Client: The target is a four helix bundle protein from the Microgenomates group.

Target sequence: MKGKVRKPEDIRERTFKFALRVIKLCKELPKNEINRVLINQVLRSGTSIGANLEEALGAHTKAEFTNSTNIAKKEARETNYWLRIMAESNSLKMKRRMENLLDEAEEILKILTSSVKKLKNT

Starting minibinder: MKMTAAAKADLKDALQKILRKHDAGEYEPDAPEDVKLRRRYYRDLLNYPFSDVGEFILSVIER

This is the structural model for those sequences.
Amino acid sequence: MKGKVRKPEDIRERTFKFALRVIKLCKELPKNEINRVLINQVLRSGTSIGANLEEALGAHTKAEFTNSTNIAKKEARETNYWLRIMAESNSLKMKRRMENLLDEAEEILKILTSSVKKLKNT
Amino acid sequence: MKMTAAAKADLKDALQKILRKHDAGEYEPDAPEDVKLRRRYYRDLLNYPFSDVGEFILSVIER
């Protein structure tokens, strides 16, 4: 039996790993003019998710914490947008290779959306 | 605002180390050295204007 008693992965660690997967995807993409635009956008938005969650740790008030978490949510939504455009703008083979990353991007957005909703209701 | 040369060098170093360790299966999210490396990376991202950070990351990963 493998060590199945570990705690669920922290959203901050999850978003850090997600950003690394985005970076690796961008290394693999053909570097045509369209892809360079998409890569520039998704690298900015994709790395900002975890950075803003780390910023939230330094908050002195609930309002500051909520604001930084909400920015992370907005960056996650933008990242979902750019990844979907990227998937549709490249080969079908590349789109299929992106499926797990697209699923993770959507899950992160769902988690952050729920977190912001809870913060605003308390 | 633009990243300083020192900030660019620090972000490049942190990112390259993270990518090398991750690609080798050696990145451990709870290991003290990897925690320090991740925090350097985030500090650099948060301290500088993000309008050009995507282009900078791209230049690092292309090299």

All structures and binding effects discussed here are computed predictions, not laboratory measurements.

Binder L19, in helix 1, rests against target I23. Does the L19P variant lose affinity?

Consultant: Yes, predicted affinity falls sharply, and no reliable bound arrangement emerges. Proline lacks the backbone NH that a helix uses for hydrogen bonding, so it probably distorts helix 1 as well as removing leucine's contact.

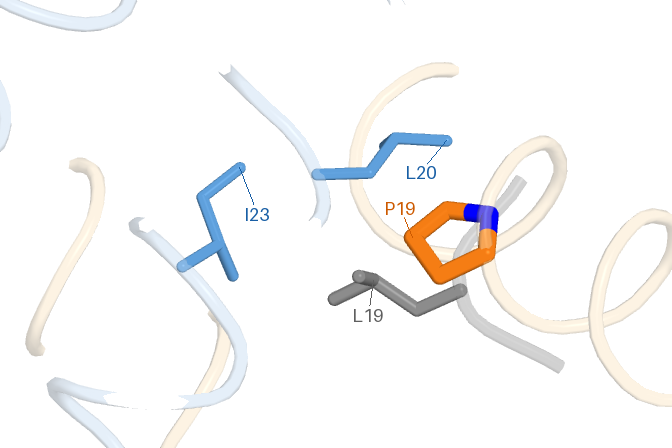
L19P near target L20 and I23, with the old side chain gray, the new one orange and target residues blue. Each close-up shows one of several predicted models, with close polar atoms joined by dashes; the text counts only contacts that most of the models share.

Client: Binder L45 in helix 2 touches target T47, while E55 in helix 3 meets target N40 and makes a backbone hydrogen bond to it. Could you help me understand how L45Q and E55D together affect recognition?

Consultant: Predicted recognition suffers. Q45 still touches T47 and hydrogen-bonds to target T47 and S48, while D55 touches and hydrogen-bonds to N40. The new bonds may not repay the cost of pulling polar groups out of water, but neither change can be blamed alone.

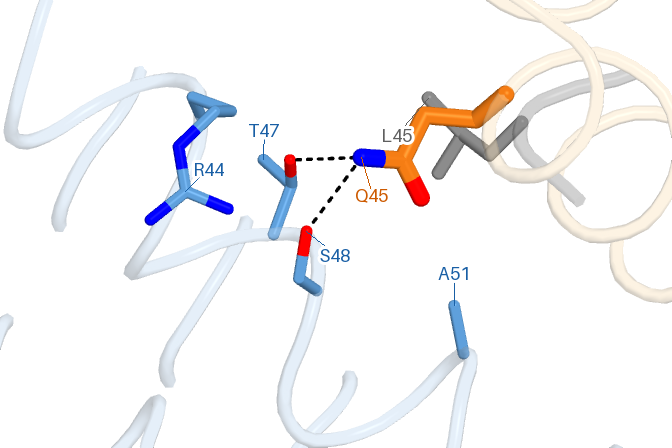
L45Q with target R44, T47, S48 and A51.

Client: Binder F50, in helix 3, lies against target R44. Does binding survive F50D intact?

Consultant: No, it is predicted to weaken greatly, leaving the binder's placement uncertain. Aspartate might seem a natural partner for arginine, but this spot apparently needs the broad packing surface of a ring more than an opposite charge.

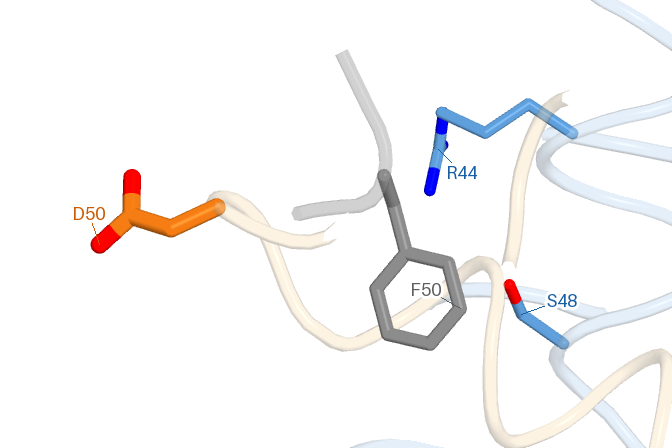
F50D laid onto the earlier design's pose, beside target R44 and S48.

Client: Binder Y41, in helix 2, only grazes target F16, I23 and T47. What does Y41F do to the strength of the complex?

Consultant: It strengthens the modelled complex greatly, and this design becomes the current lead. F41 just brushes F16, so new contacts don't explain the gain. Perhaps tyrosine's hydroxyl is costly to bury in these largely nonpolar surroundings.

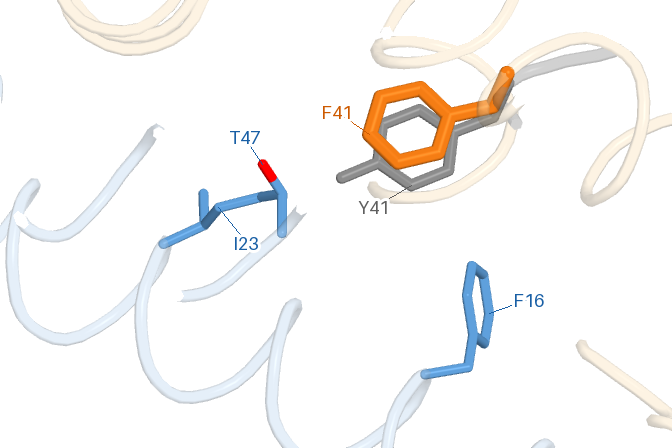
Y41F with target F16, I23 and T47.

Client: Binder G54, in helix 3, makes glancing contact with target N40 and L43. Hypothetically, would G54V make binding worse or better?

Consultant: Much worse, the prediction says, with no dependable docking. Glycine probably lets helix 3 approach the target closely, leaving no room for a branched valine.

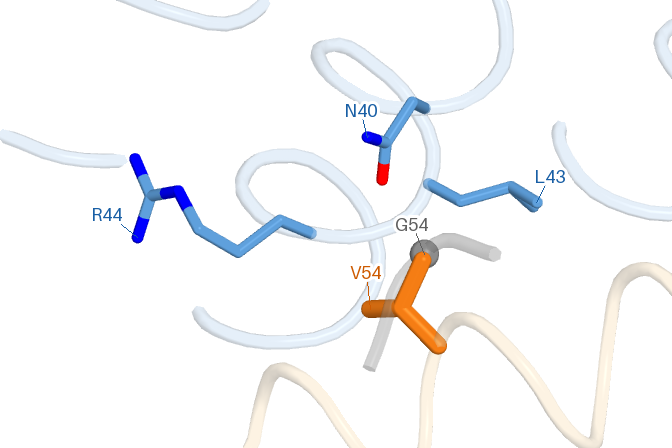
G54V with target N40, L43 and R44.

Client: Binder I18, in helix 1, nestles against target F16 and L20. How does I18Y stack up against the current lead?

Consultant: Far behind in predicted binding. Y18 keeps F16 but loses L20. Elsewhere, binder F50 leaves target R44, and binder R38 comes near the likewise positive target R12. The larger ring may fit poorly and shift the whole interface.

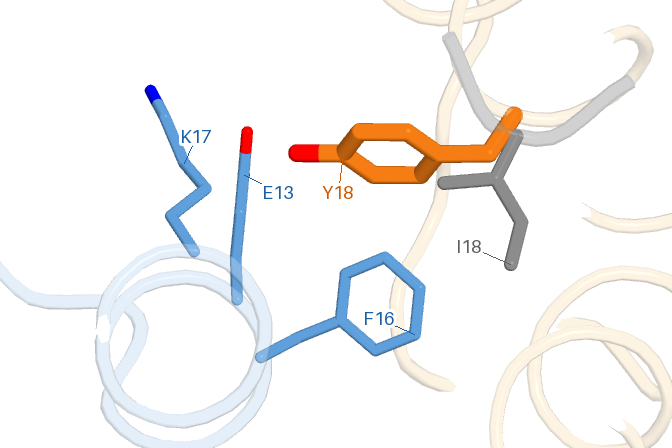
I18Y with target E13, F16 and K17, the old binder laid onto the new pose.

Client: Binder D23, in helix 1, has no consistent contact with the target. Does the D23R variant lose affinity?

Consultant: Yes, a large loss is predicted. R23 finds no lasting partner either, so contacts don't account for it. One possibility is that swapping negative for positive is unfavorable near target K24 and K27.

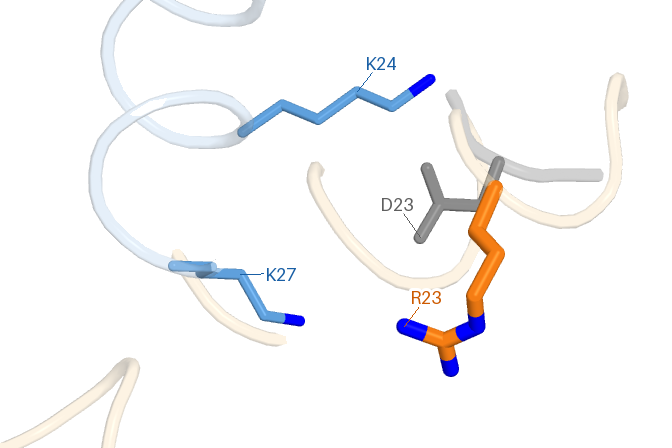
D23R with target K24 and K27.

Client: In the current lead, binder R38 in helix 2 leans on target F16 and forms a salt bridge with target E54. I wonder how R38W affects recognition.

Consultant: Computed recognition suffers badly, and the binder has no well-defined position. Tryptophan cannot make the salt bridge, and its rigid bulk probably fails to fit where a flexible arginine does.

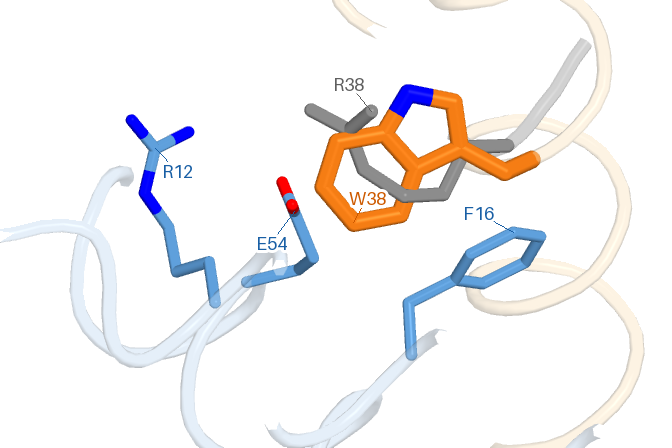
R38W with target R12, F16 and E54.

Client: Binder E62, in helix 3, only skims target K31 in the current lead. Does binding survive E62D intact?

Consultant: No, predicted binding weakens. D62 keeps the charge and the same faint contact, so the cause is unclear. Its shorter reach toward the target's positive side chains might matter.

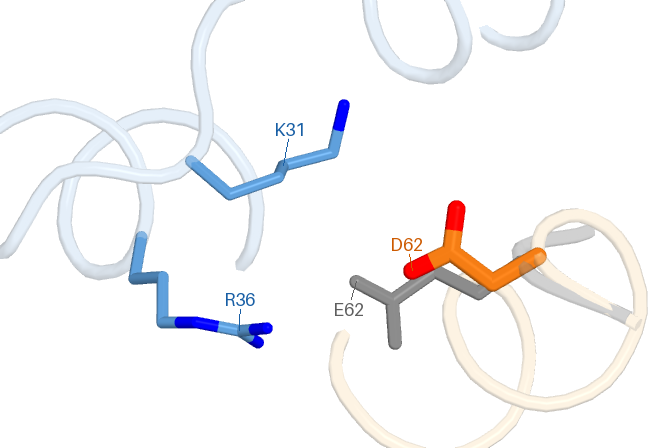
E62D with target K31 and R36.

Client: Binder P29, in the loop between helices 1 and 2, touches target E13. What does P29F do to the strength of the complex?

Consultant: It is predicted to strengthen it greatly, so P29F joins Y41F in the current lead. F29 spreads over target R12, E13 and F16, and binder F41 now settles against target T47. The added packing plausibly outweighs two apparent costs: binder Y42 loses target F16, and binder R38 sits near positive target R12.

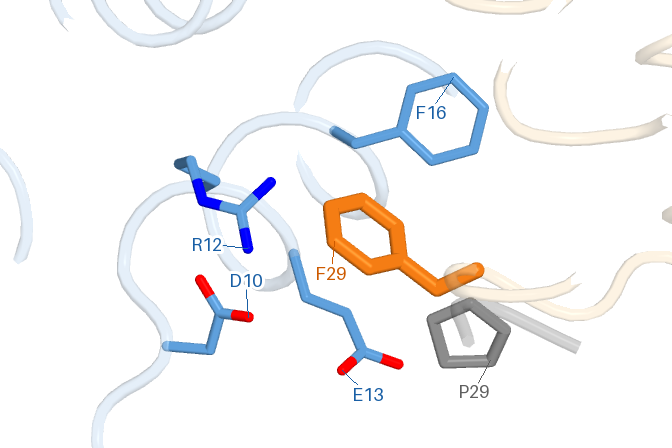
P29F with target D10, R12, E13 and F16.

Client: Neither binder F56 in helix 3 nor R63 at the chain's end steadily touches the target. Would F56V with R63E make binding worse or better?

Consultant: Better, by prediction, and both enter the current lead. Neither new residue holds a target contact, but others rearrange. Binder Y42 regains target F16, and binder F50 adds target N40 and L43. Meanwhile binder V53 leaves target R44, binder L58 leaves target I39, and binder E55 loses its backbone hydrogen bond to N40. Helix 3 may sit differently, or the negative charge may suit the region around target K27. The two changes' contributions cannot be separated.

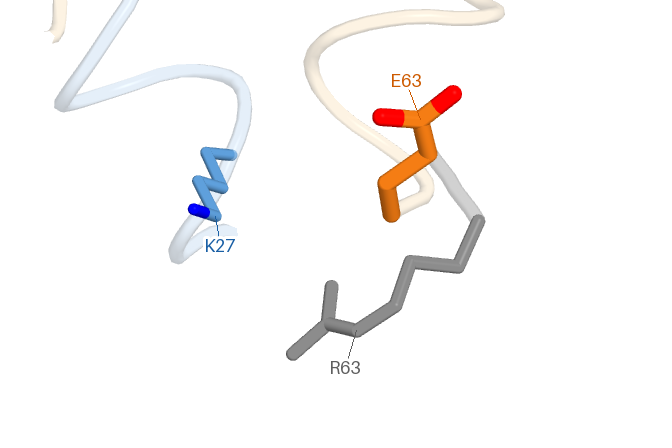
R63E with target K27.

Client: Binder R39, in helix 2, lies along target E54 and forms a salt bridge with it. How does R39I compare with the current lead?

Consultant: Roughly level in predicted binding, so R39 stays. I39 touches E54 without the salt bridge, while binder D23 gains one with target K24. Either that compensates, or the original bridge contributes little.

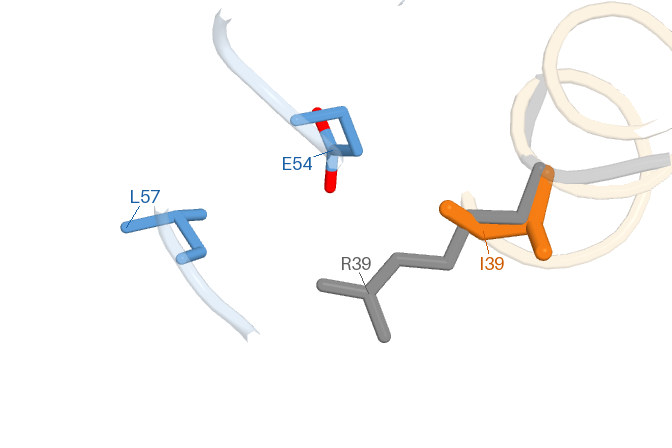
R39I with target E54 and L57.

Client: Binder I57, in helix 3, sits against target L43. Does the I57W variant lose affinity?

Consultant: Yes, expected affinity drops steeply. W57 reaches target I23, L43 and T47, while binder R39 loses its packing against target E54. Touching more residues need not mean fitting better: the large ring may wedge the surfaces apart.

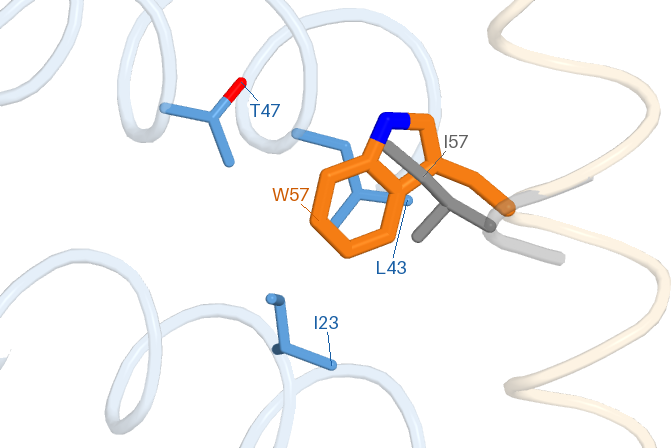
I57W with target I23, L43 and T47.

Client: Binder R38 now lies near target R12 while retaining its F16 contact and E54 salt bridge. Can you help me understand what R38T does to recognition?

Consultant: Modelled recognition suffers. T38 keeps F16 and avoids the like charge of R12, but loses the bridge. Binder L45 gains target A51, while packing is lost between binder R39 and target E54, and between binder F50 and target N40. Since tryptophan also fares poorly, arginine's combination of reach, flexibility and charge seems useful here.

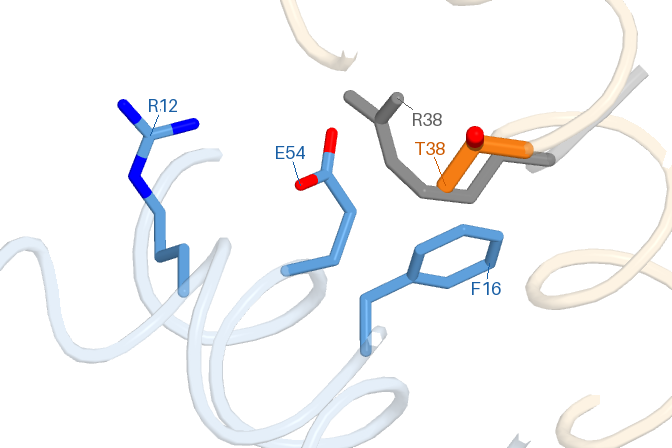
R38T with target R12, F16 and E54.

Client: Binder I18 still contacts target F16 and L20. Does binding survive I18M intact?

Consultant: No, it weakens severely in the prediction, and no convincing complex forms. Methionine is also hydrophobic, so this and the tyrosine result suggest that isoleucine's compact, branched shape matters.

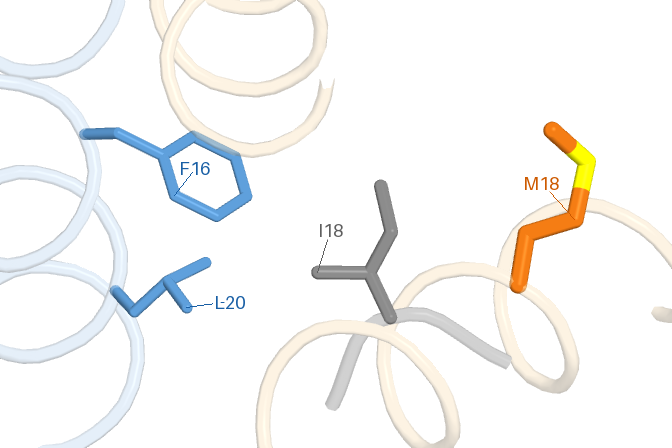
I18M laid onto the earlier design's pose, beside target F16 and L20.

Client: Binder I61, in helix 3, tucks against target C26 and K27. What does I61E do to the strength of the complex?

Consultant: It weakens the predicted complex greatly, with no trustworthy binding position. Despite the nearby lysine, glutamate probably puts a charge into a mostly nonpolar patch.

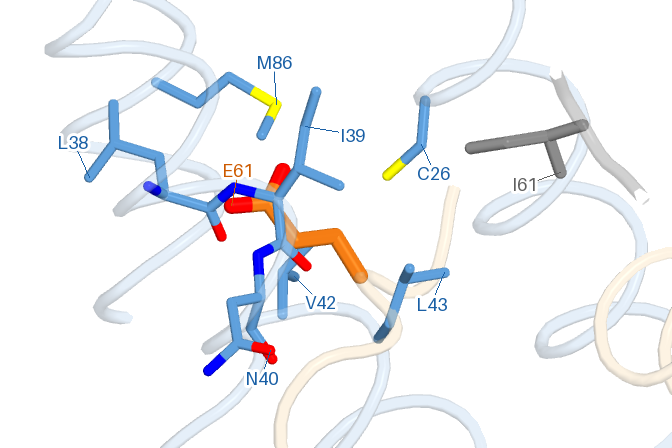
I61E laid onto the earlier design's pose, with target residues including C26, I39, V42 and L43.

Client: Binder Y42, in helix 2, covers target F16, G50, A51 and E54. Hypothetically, would Y42E make binding worse or better?

Consultant: Neither, as predicted, so Y42 stays. E42 touches only A51 and E54, placing like charges together. Binder R38 loses its bridge to E54 and binder F50 loses target N40, while binder L45 gains target A51. The contacts don't readily explain why this is tolerated.

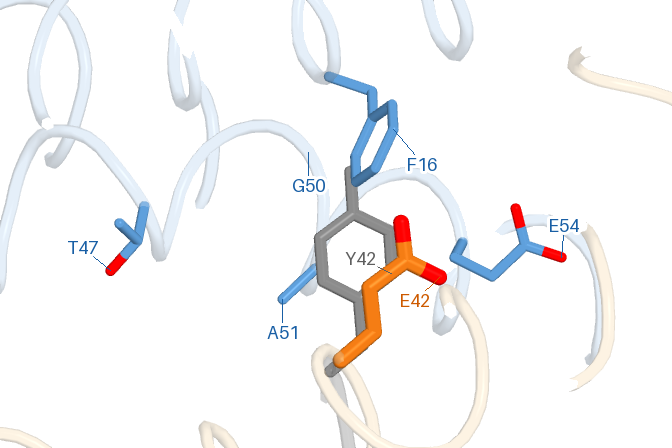
Y42E with target F16, T47, G50, A51 and E54.

Client: Which design is best overall?

Consultant: The one carrying P29F, Y41F, F56V and R63E. Its predicted binding is far better than the starting design's, and its interface is modelled with confidence.

Its sequence: MKMTAAAKADLKDALQKILRKHDAGEYEFDAPEDVKLRRRFYRDLLNYPFSDVGEVILSVIEE

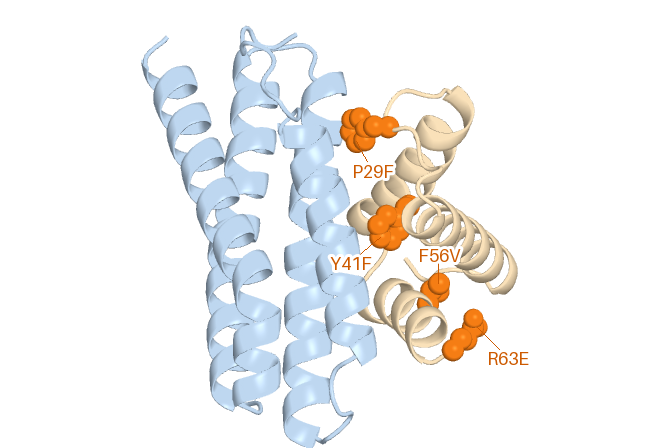
The whole final complex, with the target pale blue, the binder pale orange and side chains that differ from the start as orange spheres.

Client: What does this target want from a binder?

Consultant: The predictions favor closely fitted nonpolar side chains. Around target F16 and L20, they favor isoleucine at binder position 18 and phenylalanine at 29, with phenylalanine over tyrosine at 41 beside target T47. Binder L19 covers target I23. Helix 3 does best with aromatic F50 against target N40, L43 and R44, tiny G54, moderately sized I57 on target L43, and nonpolar I61 by target C26 and K27.

Among the binder's charged residues, they favor arginine at 38 near target E54, aspartate over arginine at 23, and glutamate over aspartate at 62. V56 and E63 are supported only as a pair. Binder positions 39 and 42 look more forgiving, though each has just one alternative to judge by.

They argue against proline in helix 1, extra bulk at binder positions 18, 38, 54 or 57, methionine at 18, acids at 50 or 61, and L45Q combined with E55D. Fit appears to matter more than simply adding contacts or hydrogen bonds.